The target was the cell shape determination protein CcmA from Bacteroidota.

Target sequence: MAKQNTRTFGETPDQAINILGEGTLIKGDISASSDIRIDGQLVGNLEAKGRVVIGPKGKIDGKVKCNNVEIAGFIKGKVYVDELLNMKASAKIEGDIVAGKLAVEPGATFTGTCAMGAASAPAKEDAKEKTLYNEKN

Starting minibinder sequence: SSIRRFRQPLDEDGVLIIDADILARFIDRIDDEGEGDIEIEIIIDNEEYARRKGLRPERPQSPRFRIPYEQKLALRRLRRRRRQ

Predicted complex (target, then binder):
Amino acid sequence: MAKQNTRTFGETPDQAINILGEGTLIKGDISASSDIRIDGQLVGNLEAKGRVVIGPKGKIDGKVKCNNVEIAGFIKGKVYVDELLNMKASAKIEGDIVAGKLAVEPGATFTGTCAMGAASAPAKEDAKEKTLYNEKN
Amino acid sequence: SSIRRFRQPLDEDGVLIIDADILARFIDRIDDEGEGDIEIEIIIDNEEYARRKGLRPERPQSPRFRIPYEQKLALRRLRRRRRQ
Repeated sequence: MAKQNTRTFGETPDQAINILGEGTLIKGDISASSDIRIDGQLVGNLEAKGRVVIGPKGKIDGKVKCNNVEIAGFIKGKVYVDELLNMKASAKIEGDIVAGKLAVEPGATFTGTCAMGAASAPAKEDAKEKTLYNEKN
Repeated sequence: SSIRRFRQPLDEDGVLIIDADILARFIDRIDDEGEGDIEIEIIIDNEEYARRKGLRPERPQSPRFRIPYEQKLALRRLRRRRRQ
């Protein structure tokens, strides 16, 4: 009987991960096609297609765009997450968030604006109110 | 200009979950606000969760969210579309 009862970020045998280690500073842009963990500092933009993890000592000043993110560190700027933005208890975010769903552990702090991505549609549909002339209320 | 407060319990894992449907329900209760942004404070109700886990209730920080005016309009449109 074998049961895998522990799952950690990017440690499954069939996935490679990227780690920006503590003490590393990048000024620029990071584009990752897989999971990435940030334990150092980034001044610039991070775009990832996989899961992003910001460790407790990780710091980002700029823009983060990804599918899912887990944040235990600090982000200043703008965070665009297609699905889940998960704030761990130690997380601090200053700026603007757009997410599909927000999960907040007690203790996390946030200052700024919050928007749900699916509801952020432009006002063009209001200009087409005749095509929305269904009176289903 | 005033902060609107809503009480929300933690889920089974002790996490506060917010999505478009939940936020739309909060915005619907505010109703007829002006054209400015809305500040919402979500009071975490963790008493039931703490009792289930045998933990002492704590006073967790209540997150505050500033909701842009355009988001308020979008959330109201989302609720109308779900009724169709």

All structures and outcomes described here were predicted by computation, and none was measured in an experiment.

The first candidate, Ile18Arg + Asp19Arg, gave a large predicted loss against the starting binder, which served as the template. Binder Ile18 had formed a backbone hydrogen bond with target Leu102 and rested against it, while binder Asp19 only grazed target Gly100, Lys101 and Met116. The mutant could not be placed reliably on the target. A charge beside the nonpolar Leu102 was a plausible cause, although the two mutations were not separated.

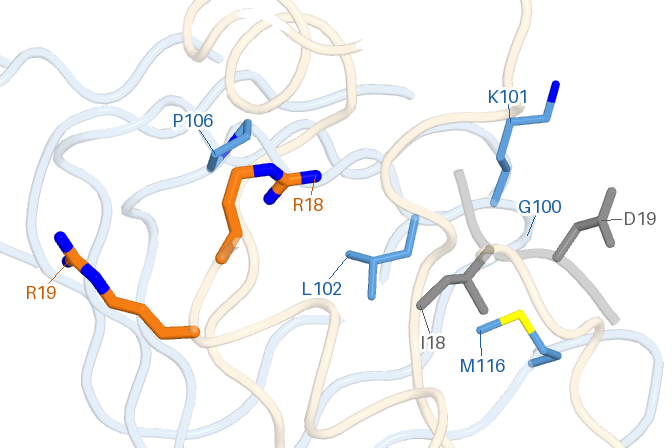
Ile18Arg + Asp19Arg laid onto the template's pose near target Lys101, Leu102 and Met116, with old side chains in gray, new ones in orange and target residues in blue. The close-ups each come from a single predicted structure, whose polar contacts are dashed; some don't hold up in repeat predictions, and the text doesn't count them.

Leu23Met + Arg81Ala produced a predicted gain and became the template. In the binder's first helix, Leu23 had scarcely reached target Met116, whereas the longer, flexible Met23 settled against it. Binder position 81, in the third helix, made no consistent target contact as either residue. The added nonpolar contact offered an explanation, but the gain could be assigned only to the pair.

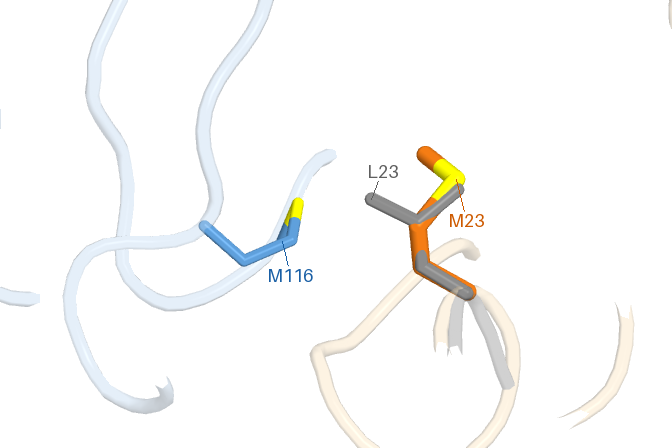
Leu23Met beside target Met116, with the old binder laid onto the new pose.

Gln71Phe led to a predicted loss. Gln71, in the binder's third helix, had touched target Ala115 and Met116 and hydrogen-bonded to the Met116 backbone. The phenyl ring kept both neighbors and reached target Cys114 and Ala119, and binder Ile18 also met Met116. The ring could not form the hydrogen bond, however, which apparently mattered more than the extra packing.

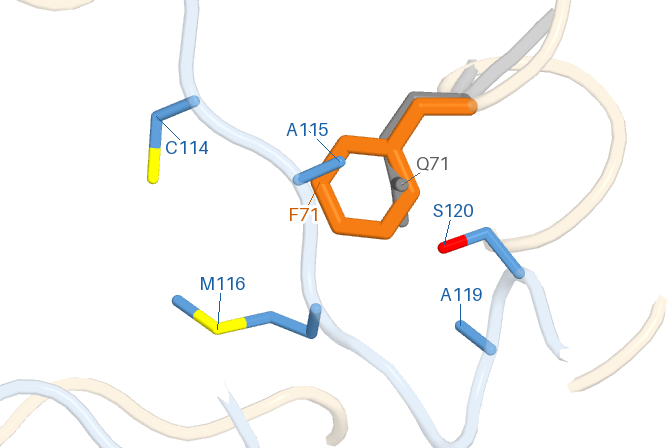
Gln71Phe among target Cys114, Ala115, Met116 and Ala119, with the old binder laid onto the new pose.

For Leu16Ile, the outcome was a predicted loss. This position in the binder's second strand kept its backbone hydrogen bond with target Val104 but stopped packing against that residue, perhaps because isoleucine branches closer to the backbone. Binder Val15 traded target Ala103 for Glu105, binder Pro60 left target Pro106, and binder Pro63 reached Val104.

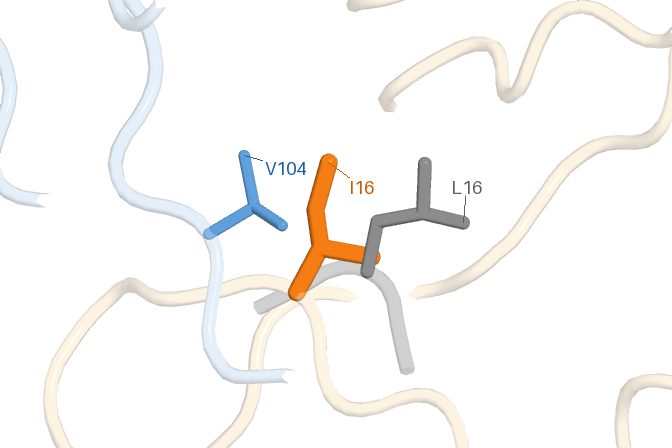
Leu16Ile next to target Val104.

Gln71His left the prediction essentially unchanged and was not adopted. Like glutamine, the binder's histidine touched target Ala115 and Met116 and hydrogen-bonded to the Met116 backbone. It also reached target Ala119 and Ser120, while binder Ile67 met target Cys114. Together with the phenylalanine result, this suggested that the hydrogen bond counted for more at position 71 than a broader contact surface.

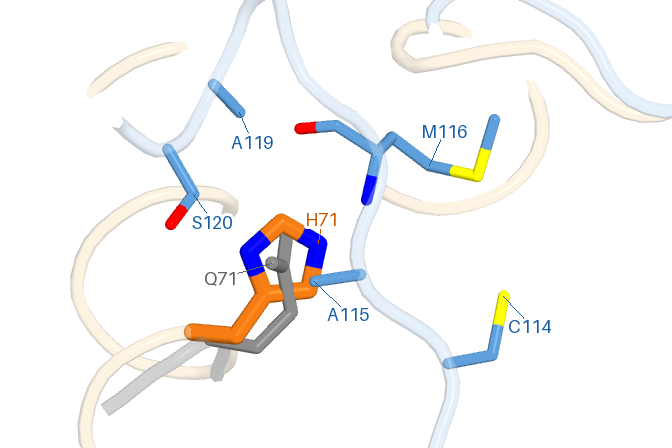
Gln71His with target Ala115, Met116, Ala119 and Ser120.

With Pro63Ile came a predicted gain, and the mutation joined the template. Pro63, in the binder's fourth strand, had lacked a persistent target contact, but isoleucine lay against target Val104 and Phe110. A branched hydrocarbon suits both a strand and such nonpolar neighbors, which probably explained the benefit. Nearby, binder Gln61 replaced Pro60 in contacting target Pro106.

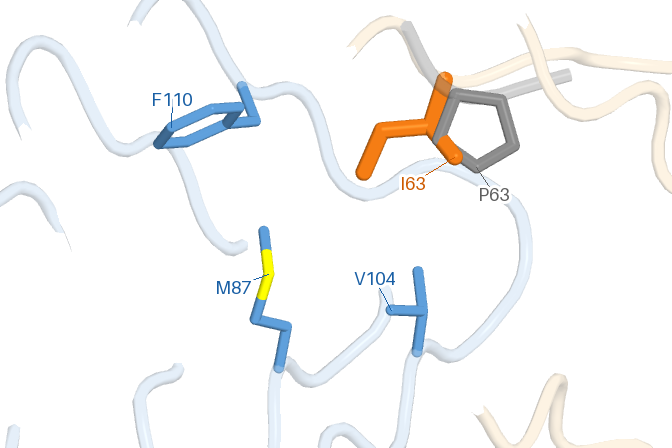
Pro63Ile near target Met87, Val104 and Phe110.

Ile44Val + Ile63Trp resulted in a large predicted loss. Shortening residue 44, in the binder's third strand, removed its contact with target Pro106. Binder Trp63 retained target Val104 but exchanged Phe110 for Ala108, and binder Ala74 parted from target Ala119. Valine may have been too short or tryptophan too bulky, and their shares could not be distinguished.

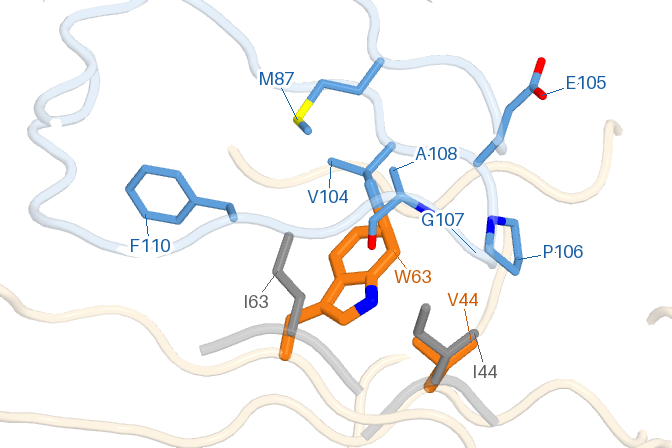
Ile44Val + Ile63Trp around target Val104, Pro106, Ala108 and Phe110.

The candidate Leu10Phe + Ile18Thr showed a large predicted loss. In the template, Leu10 of the binder's first strand had contacted target Pro106, and binder Ile18 had engaged target Leu102. No dependable arrangement of the mutant complex emerged, so its contacts were unknown. The smaller, more polar threonine may have covered Leu102 poorly, though the phenylalanine could also have contributed.

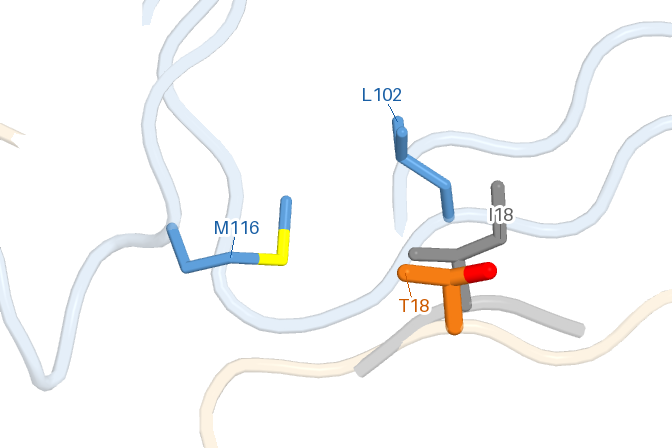
Ile18Thr laid onto the template's pose beside target Leu102 and Met116.

Leu75Glu brought a predicted loss. Leu75, in the binder's third helix, had leaned on target Ala119, whereas glutamate found no regular partner, as might be expected of a carboxylate offered only a methyl group. Elsewhere, binder Ile18 replaced Ala20 against target Met116, binder Pro68 gained target Ala115, and binder Phe65 lost target Leu102.

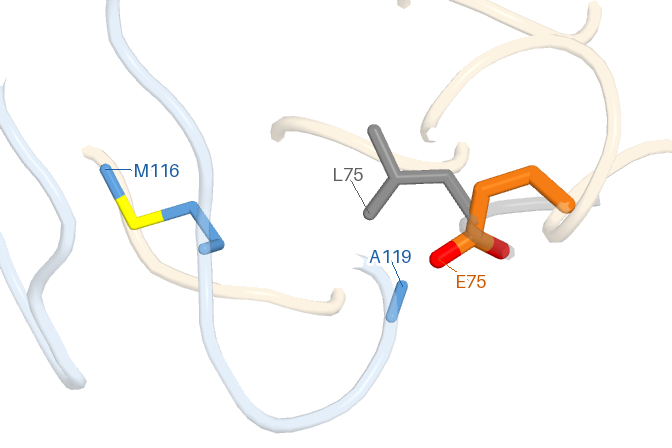
Leu75Glu near target Met116 and Ala119.

For Leu16Ala, the predicted loss was large. The backbone hydrogen bond to target Val104 survived, but alanine no longer packed against that residue, and the binder shifted on the target. Binder Ile18, Gln61 and Ala74 lost their packing with target Leu102, Pro106 and Ala119, respectively, while binder Asp19 met target Lys101. The leucine side chain therefore seemed to help seat the wider interface.

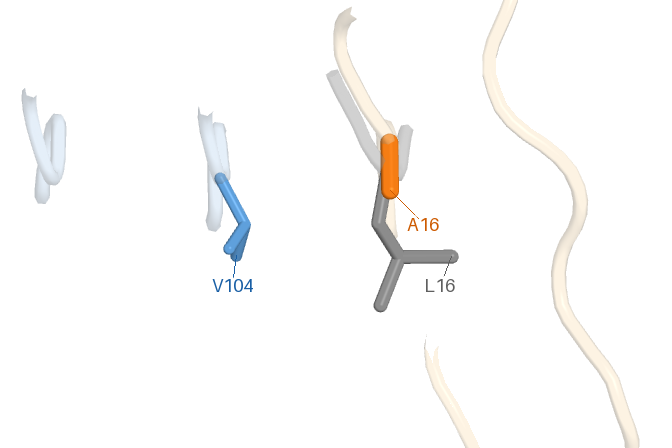
Leu16Ala at target Val104, with the old binder laid onto the new pose.

Arg66Ile was about neutral in the prediction, so the template kept arginine. Either residue, in the binder's fourth strand, formed backbone hydrogen bonds with target Gly112 and Cys114 and touched Thr113; isoleucine added packing against Gly112. That such different side chains fared alike suggested that this position worked mainly through its backbone.

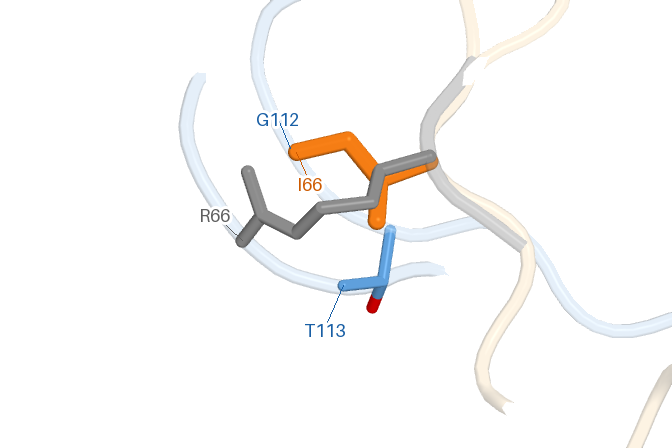
Arg66Ile alongside target Gly112 and Thr113, with the old binder laid onto the new pose.

Gly14Leu caused a large predicted loss. Gly14, in the binder's second strand, had only brushed target Pro106. Leucine made fuller contact with it, while binder Val15 lost target Val104. These changes did not readily explain so large an effect. Glycine tolerates backbone angles that leucine disfavors, and the binder may have needed that freedom here.

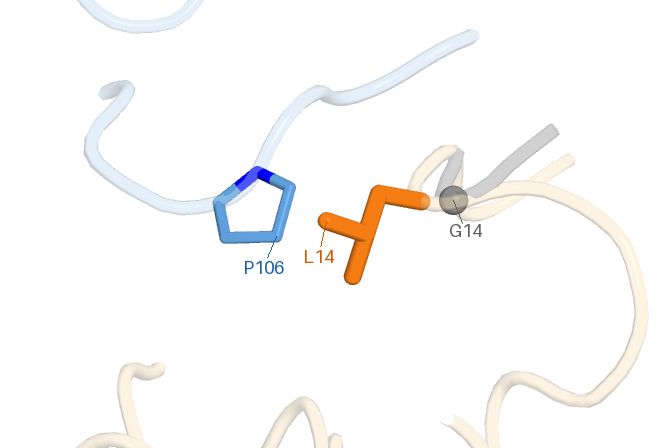
Gly14Leu beside target Pro106.

Ile18His incurred a large predicted loss. The binder kept its backbone hydrogen bond with target Leu102, but histidine did not reproduce the isoleucine's packing there, and binder Leu75 separated from target Ala119. This single mutation supported what the paired arginine and threonine mutations had suggested, that a polar side chain was poorly matched to Leu102.

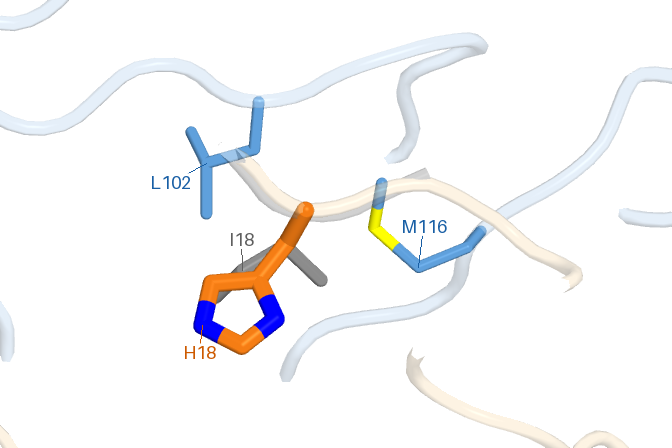
Ile18His with target Leu102 and Met116.

Val15Leu made no appreciable difference to the prediction and was not carried forward. Val15, in the binder's second strand, had contacted target Ala103 and Val104, while leucine lay against target Glu105 instead. The position appeared to accept either aliphatic side chain despite the change of partners.

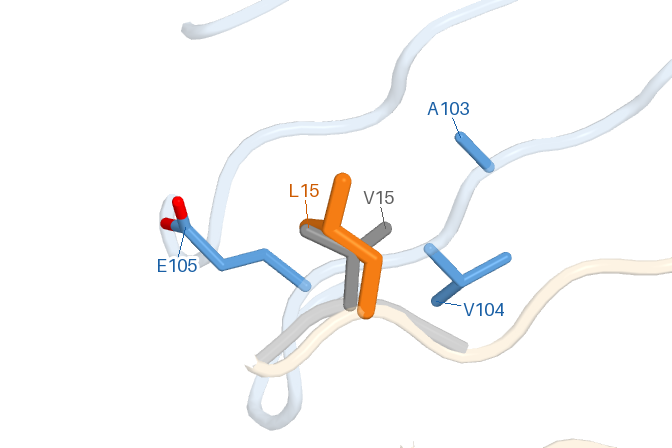
Val15Leu along target Ala103, Val104 and Glu105.

Leu16Tyr + Ile18Leu yielded a predicted loss. Both binder positions kept their backbone hydrogen bonds, and Leu18 held target Leu102 and added Met116, but Tyr16 did not pack against target Val104. Binder Ile44, Ile63 and Phe65 lost target Pro106, Phe110 and Leu102, respectively, while binder Met23 and Pro68 gained target Cys114 and Ala115. The missing Val104 contact echoed the other replacements of Leu16, though neither mutation was examined alone.

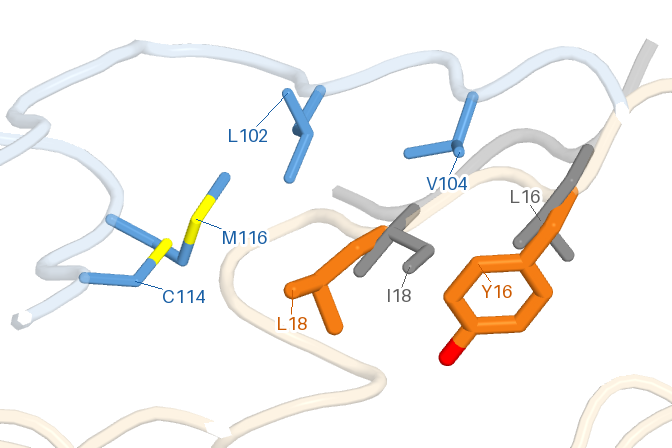
Leu16Tyr + Ile18Leu among target Leu102, Val104, Cys114 and Met116.

Ile44Met gave a predicted gain and entered the template. Binder Ile44 had touched only target Pro106, whereas methionine reached both Pro106 and Val104. Its longer, unbranched chain probably fitted this nonpolar patch better, even though binder Leu10 lost its own contact with Pro106.

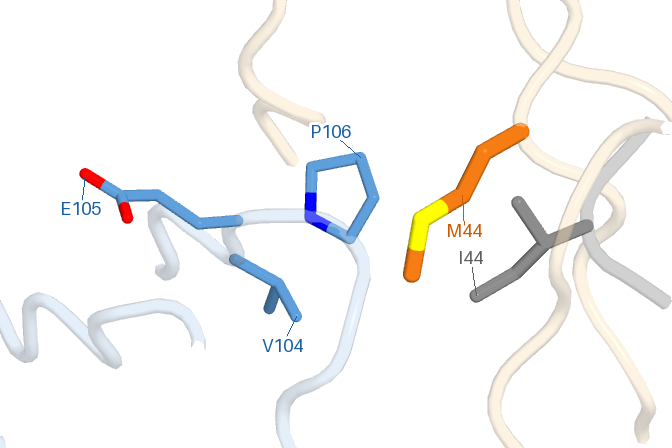
Ile44Met near target Val104, Glu105 and Pro106.

The best design overall carried Leu23Met + Ile44Met + Pro63Ile + Arg81Ala. It showed a large predicted gain over the starting binder, and its interface was modelled with confidence.

Final sequence: SSIRRFRQPLDEDGVLIIDADIMARFIDRIDDEGEGDIEIEIIMDNEEYARRKGLRPERPQSIRFRIPYEQKLALRRLRRARRQ

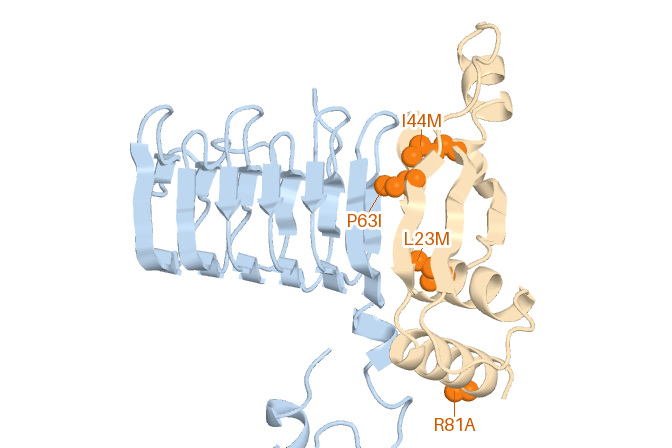
The final complex, with the target in pale blue, the binder in pale orange and side chains that differ from the start as orange spheres.

Overall, the predictions favored a binder that paired with two target strands and covered their nonpolar side chains. Binder residues 16 and 18 supplied backbone hydrogen bonds to target Val104 and Leu102, and binder residue 66 did so to target Gly112 and Cys114. The preferred binder side chains were leucine at 16, isoleucine at 18, methionine at 44 against target Val104 and Pro106, and isoleucine at 63 against target Phe110. Binder Phe65, never varied, covered target Leu102, Phe110 and Cys114. In the binder's helices, the predictions favored a hydrogen-bonding glutamine or histidine at 71 for the target Met116 backbone, a nonpolar residue at 75 against target Ala119, and possibly methionine at 23 against Met116.

Binder positions 15 and 66 tolerated the aliphatic replacements tried. The predictions disfavored polar or charged residues at 18, a smaller or differently shaped residue at 16, leucine in place of Gly14, phenylalanine at 71, glutamate at 75, and valine at 44 combined with tryptophan at 63.